# Shaping a minibinder against a NinX family phage protein

A phenylalanine on a β-strand stands out in this site on a phage NinX family protein from Comamonadaceae. Around it lie loops and short helical stretches, and against it sits a helical minibinder of 67 residues.

Target sequence: MSNKLIALHGAALDKACAFALGWKLHETANPKDAFYLTEGKPVLVDFWKPTQSARQCMRLMLDHSIGTRPIGKTGIWQATIETDTQTFEAKAKRLHEAVCRCFLMHQVAQGKISEDDVLHLN

Starting binder: MPSLEEALREAYRRKPEDVVALARQALAAGPEVFRPYFAAAKRVLDRSGNEELRRKAREIYEEFRRQ

In silico complex, binder last:
Amino acid sequence: MSNKLIALHGAALDKACAFALGWKLHETANPKDAFYLTEGKPVLVDFWKPTQSARQCMRLMLDHSIGTRPIGKTGIWQATIETDTQTFEAKAKRLHEAVCRCFLMHQVAQGKISEDDVLHLN
Amino acid sequence: MPSLEEALREAYRRKPEDVVALARQALAAGPEVFRPYFAAAKRVLDRSGNEELRRKAREIYEEFRRQ
């Protein structure tokens, strides 16, 4: 994963995760009104914050089998997705960021979104 | 950038129910978000002629008034 993907955090990482889920952003003149269209119910952009929301982060963990663990006493969390053929890992000081980064890495590797598309979101 | 109304017209073309679902989410987000959202959604739905969704939108508005 490139240095630019590893640097994503906060709102930029939230947005990347939405695109990695295949959601379609509909921007508006007032950005507070923007929303994602999904396979299910649509989601207001301001409601989608998996880097902050425990519920949304847990939904990603459950839907994509993401494990987490602390790394010794470093204050750093590791998130992991294991498939039949590969292991995807990401680290962050914040648990939710580790989860979201790991998810993003997995989706890029699965071809659900390209690294270039993610980097051009912002 | 498109207006909210234009964006909701695109959402309506794909899946009309999404316009009502977004208005309901906007209700949960508070009156400052809801009022412009509902006004735009109502314009989209009124022009559509979809009476079922227009009725659902009126139910959302009545819920807003009770708050």

Every structure and binding effect described here is computed, not measured. Each variant is built on the baseline, the best design so far, and compared with it. Mutations always refer to the binder.

## 1. What do K15I and A26N do together?

Binder K15, in a loop, grazes target E39 and G40, while A26, in helix 2, brushes target L44. The pair brings a large predicted loss, and the starting design remains the baseline. The variant has no reliable placement on the target. Such light contacts do not explain this, and neither mutation can be singled out.

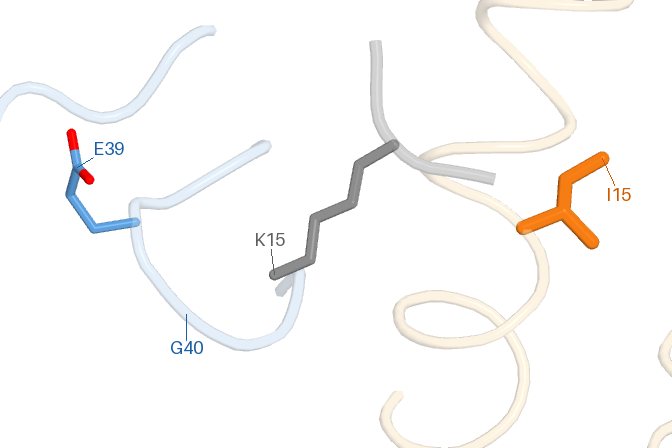
K15I near target E39 and G40, laid onto the earlier design's pose, with the old side chain gray, the new one orange and target residues blue. Only one of the repeated predictions is pictured each time, with dashes for its possible hydrogen bonds; a bond that most other predictions lack is treated as absent in the text.

## 2. How does L8M fare?

L8, in helix 1, rests against target F35. With methionine, the modelled interface deteriorates sharply, and the mutation is dropped. The binder's position becomes uncertain. Both residues are hydrophobic, so leucine's branched, less flexible shape may be what suits the ring.

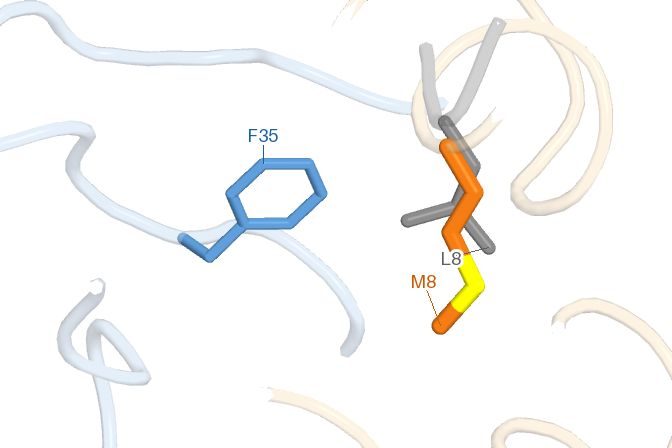
L8M beside target F35.

## 3. What follows from Y37F?

Binder Y37, in helix 3, lies against target D33 and L44 and hydrogen-bonds to the D33 backbone. The variant outperforms in silico and becomes the baseline. F37 keeps both packing contacts without the hydrogen bond, and binder A28 now meets target F47. The hydroxyl may have cost more to shield from water than its bond repaid.

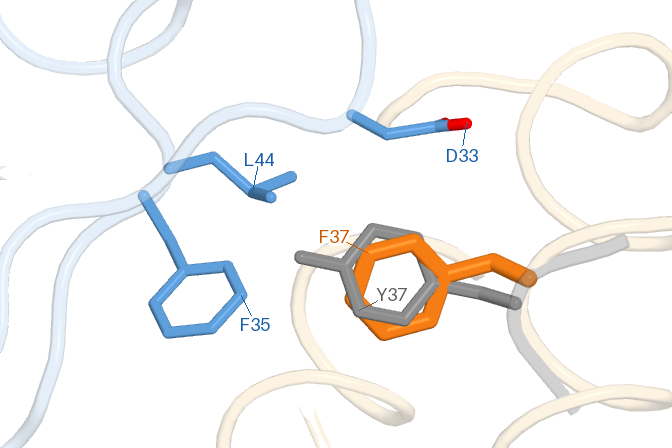
Y37F with target D33, F35 and L44.

## 4. What happens with M1H and K42M?

The N-terminal M1 contacts target E27, T28 and A29, while binder K42, in helix 3, has no lasting contact. The modelled interface holds level, and neither mutation is kept. H1 touches E27 and T28 but not A29, and M42 also stays clear of the target, so the contacts change little.

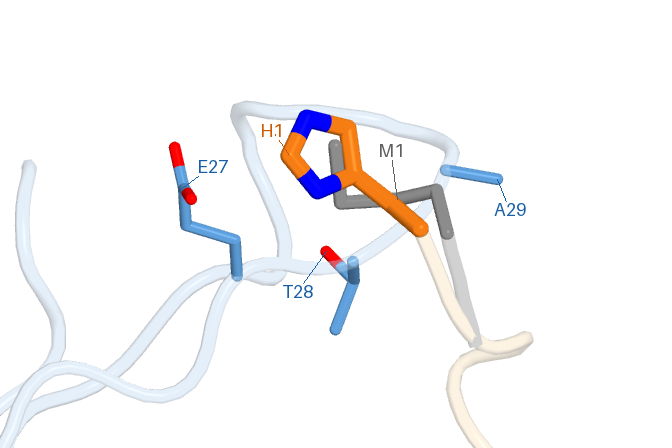
M1H with target E27, T28 and A29.

## 5. How does the binder respond to R14S and L22V?

R14, in helix 1, leans on target L37, and L22, in helix 2, touches target F35 and P42. This variant underperforms badly in silico, leaving the baseline unchanged. No dependable binding arrangement emerges. Both side chains become shorter and could leave gaps, but their effects cannot be separated.

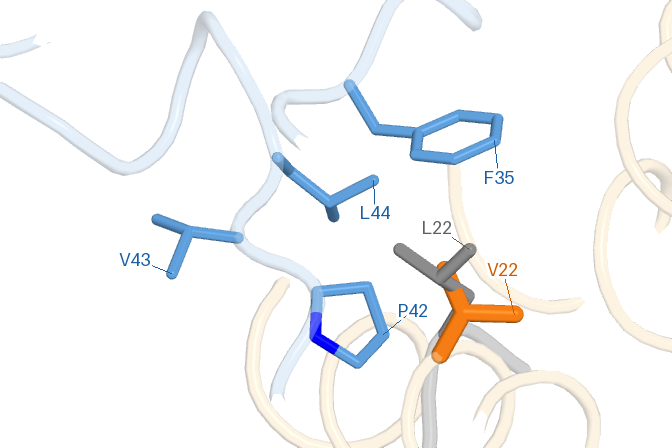
L22V with target F35, P42, V43 and L44.

## 6. What is the effect of D18L?

D18, in helix 2, sits against target P42. A large predicted loss rules out the mutation. The variant finds no clear seat on the target, although leucine might seem a natural partner for proline. Aspartate's smaller size may matter, or its charge may help organize the start of the helix.

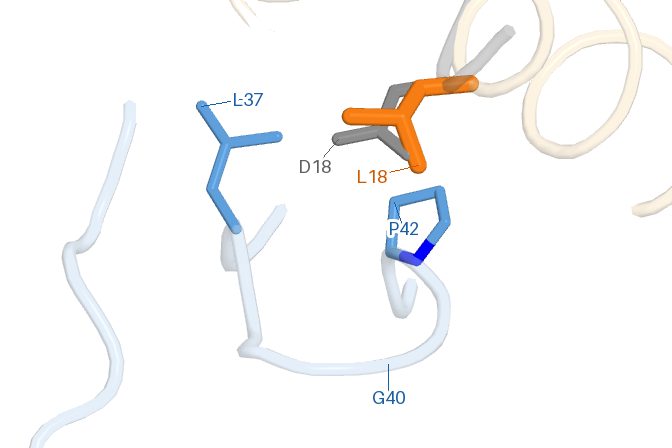
D18L with target L37, G40 and P42.

## 7. What comes of L4N and A26I?

L4, in helix 1, contacts target D33, and A26 only skims target L44. The modelled interface deteriorates severely, so both mutations are discarded. How the variant would bind is unclear. Asparagine removes nonpolar surface, while isoleucine adds bulk and favors a helix less than alanine; either could be responsible.

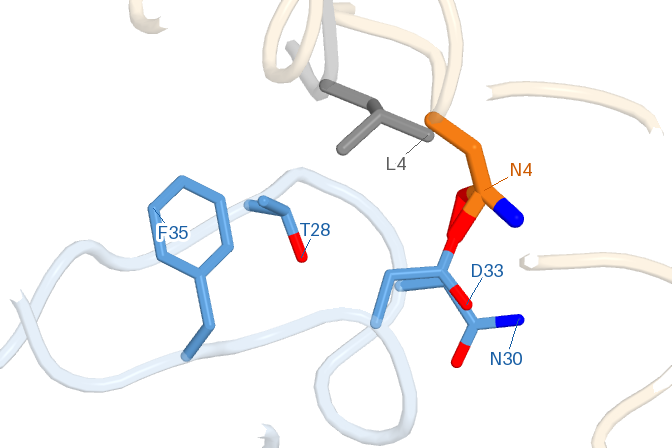
L4N with target T28, N30, D33 and F35.

## 8. What does R58E change?

R58, in helix 4, makes no persistent contact with the target. The variant performs about as well as the baseline in silico and is not adopted. E58 also stays off the interface, which probably explains why reversing the charge matters so little.

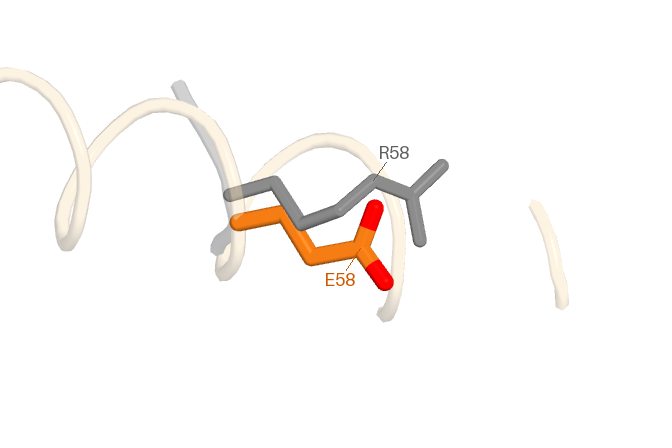
R58E, with no target residue close enough to be drawn.

## 9. Where does L22Q lead?

Binder L22 lies against target F35 and P42. Glutamine brings a steep predicted loss and is set aside. The complex no longer takes a trustworthy shape. A polar amide is probably a poor match for these nonpolar rings, and it also lacks leucine's shape.

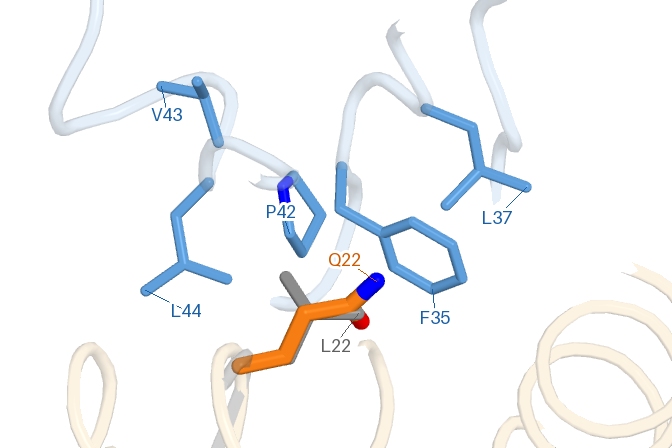
L22Q laid onto the earlier design's pose, with target F35, L37, P42, V43 and L44.

## 10. How do M1H and A7N fare together?

M1 touches target E27, T28 and A29, and A7, in helix 1, touches target F35. The modelled interface improves, and both mutations join Y37F in the baseline.

H1 hydrogen-bonds to the target's T28 backbone and rests on T28 and A29. N7 keeps the F35 contact, reaches target H26 and hydrogen-bonds to the E27 backbone. Binder F37 also gains target F35, while binder E10, A11 and Q25 lose their contacts with target H26, F35 and V43, respectively.

The new bonds plausibly secure the binder's N-terminal end against the target loop. M1H brought no predicted gain alongside K42M, which hints at a role for N7, but neither mutation is tested alone.

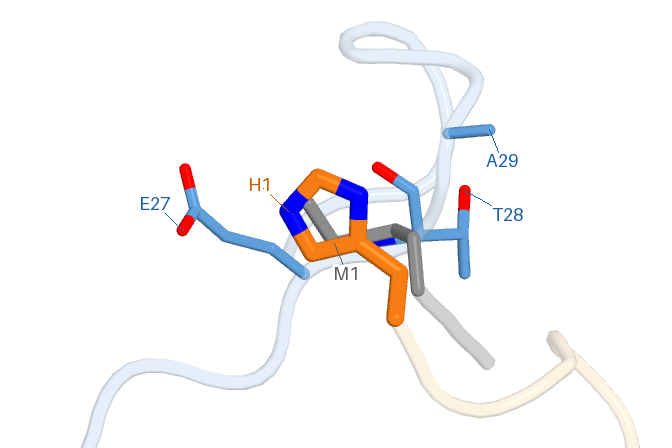
M1H with target E27, T28 and A29.

## 11. What results from K15Y and F37Q?

In this baseline, K15 hydrogen-bonds to the backbone of target E39 and G40, and binder F37 contacts target D33, F35 and L44. The variant falls far behind in silico and is dropped. Its placement cannot be trusted. Losing the ring at position 37 could strip away nonpolar packing, though tyrosine at 15 may also contribute.

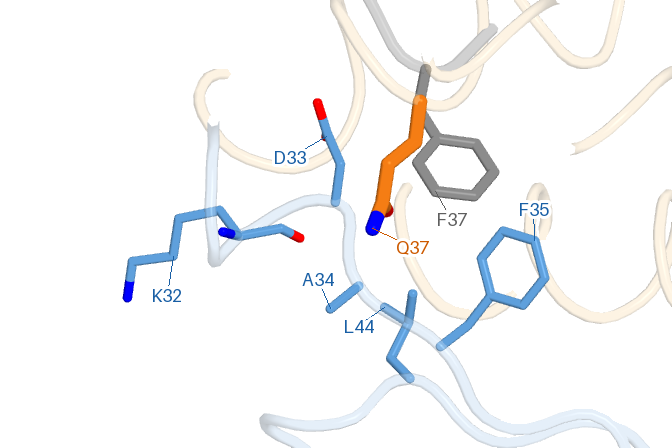
F37Q laid onto the earlier design's pose, with target K32, D33, A34, F35 and L44.

## 12. What happens with L4F and K15L?

L4 now rests on target T28 and D33, and K15 bonds to the backbone of target E39 and G40. The predicted loss is large, and the baseline stands. No convincing complex forms. Phenylalanine may crowd position 4, or leucine may be ill suited to a loop position facing polar backbone groups.

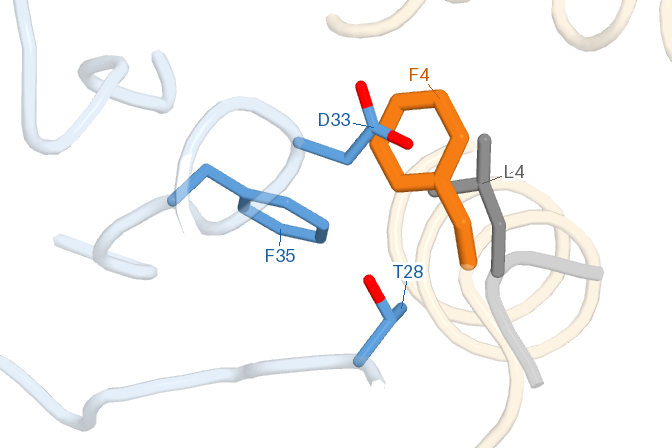
L4F with target T28, D33 and F35.

## 13. What does K15S do?

Here the only change is to K15, with its hydrogen bonds to the target's E39 and G40 backbone. The modelled interface is essentially as good as before, and the baseline keeps lysine. S15 has no stable target contact, but binder A11 regains target F35 and binder L22 gains target L44.

The lysine's bonds therefore seem dispensable, or offset by this packing. The earlier losses involving position 15 could stem from the larger hydrophobic replacements or from the accompanying mutations.

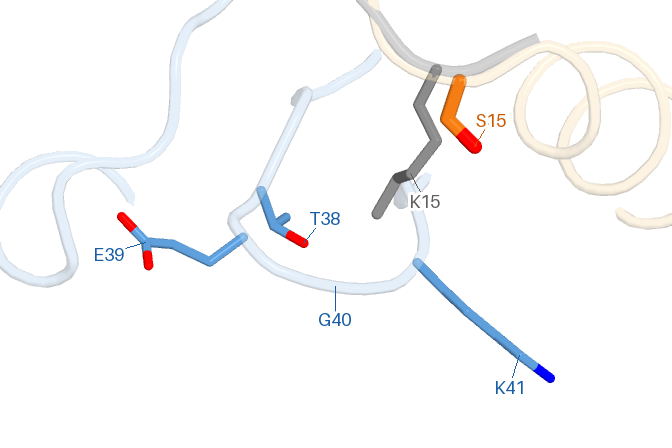
K15S with target T38, E39, G40 and K41.

## 14. How does L4R fare?

Binder L4 sits against target T28 and D33. With arginine, the modelled interface deteriorates markedly, and leucine stays. The binder has no well-defined position, despite the prospect of a salt bridge to D33. This spot seems to suit a medium-sized nonpolar side chain, a reading consistent with the variants carrying L4N and L4F.

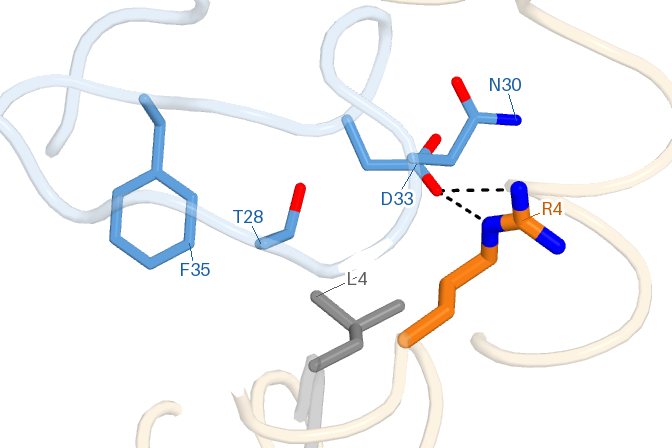
L4R with target T28, N30, D33 and F35.

## 15. What follows from S3N?

S3, in the N-terminal loop, only grazes target T28. There is no appreciable predicted gain or loss, and the mutation is not carried forward. N3 touches T28 just as lightly, while binder H1 loses target A29. This peripheral position appears to accept either small polar residue.

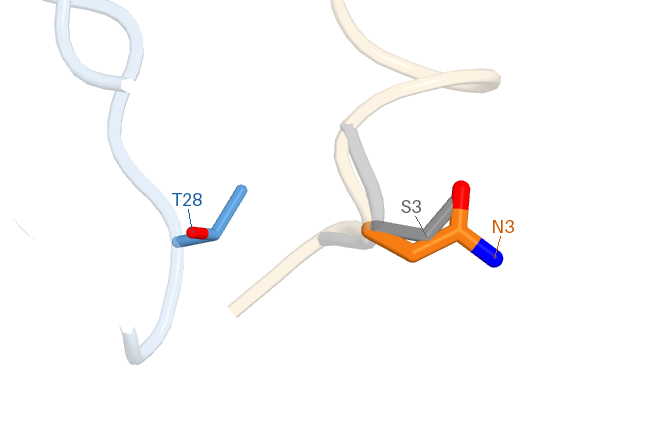
S3N beside target T28.

## 16. What is the effect of L22M?

Binder L22 contacts target F35 and P42. The variant heavily underperforms in silico, so the baseline is retained. Once again, the binding arrangement is unresolved. Since variants with valine, glutamine and methionine here all show large predicted losses, the site probably needs leucine's shape as well as its hydrophobicity.

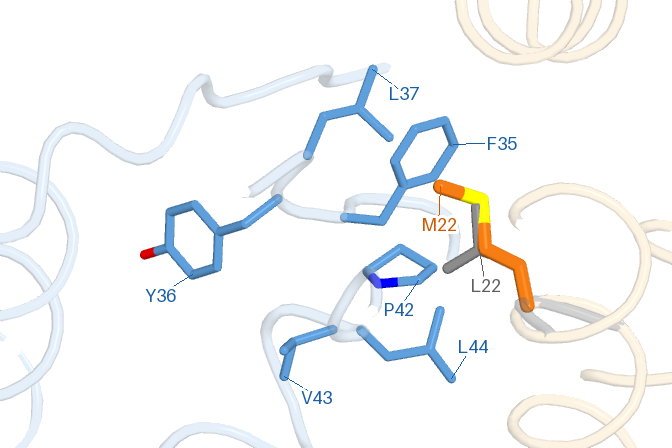
L22M laid onto the earlier design's pose, with target F35, Y36, L37, P42, V43 and L44.

## The best design and what the target favors

The best design is variant 10, carrying M1H, A7N and Y37F. It far outperforms the starting binder in silico, and its interface is modelled with confidence.

Final binder: HPSLEENLREAYRRKPEDVVALARQALAAGPEVFRPFFAAAKRVLDRSGNEELRRKAREIYEEFRRQ

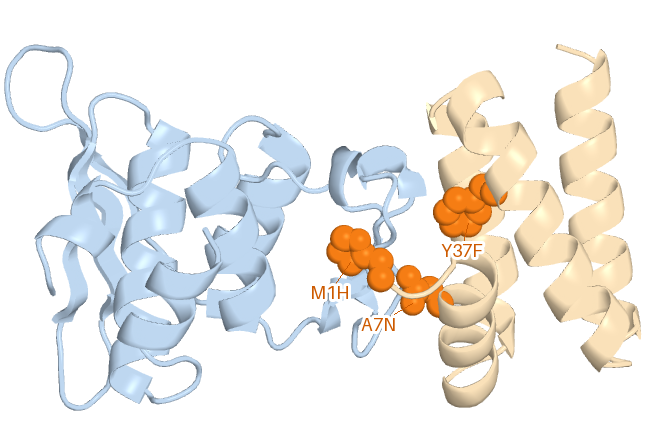
The final complex, with the target pale blue, the binder pale orange and the side chains that differ from the start as orange spheres.

The predictions favor a closely fitted nonpolar core around target F35, P42 and L44: leucine at binder positions 8 and 22, and phenylalanine over tyrosine at 37. They also favor keeping L4 against target T28 and D33, and D18 against target P42.

At the edge, they favor polar side chains that reach the target's backbone, with H1 and N7 together bonding to T28 and E27. Binder Q25 similarly bonds to the backbone of target P42 and L44, while binder A11 and R14 cover target L37, and A28 and A29 meet target F47. None of these latter binder positions is tested alone.

Binder positions 3, 15 and 58 tolerate asparagine, serine and glutamate, respectively, without a predicted gain. The changes to avoid, by these predictions, are replacing the leucine at 8 or 22, even with methionine, placing arginine at 4, and trading the aspartate at 18 for leucine.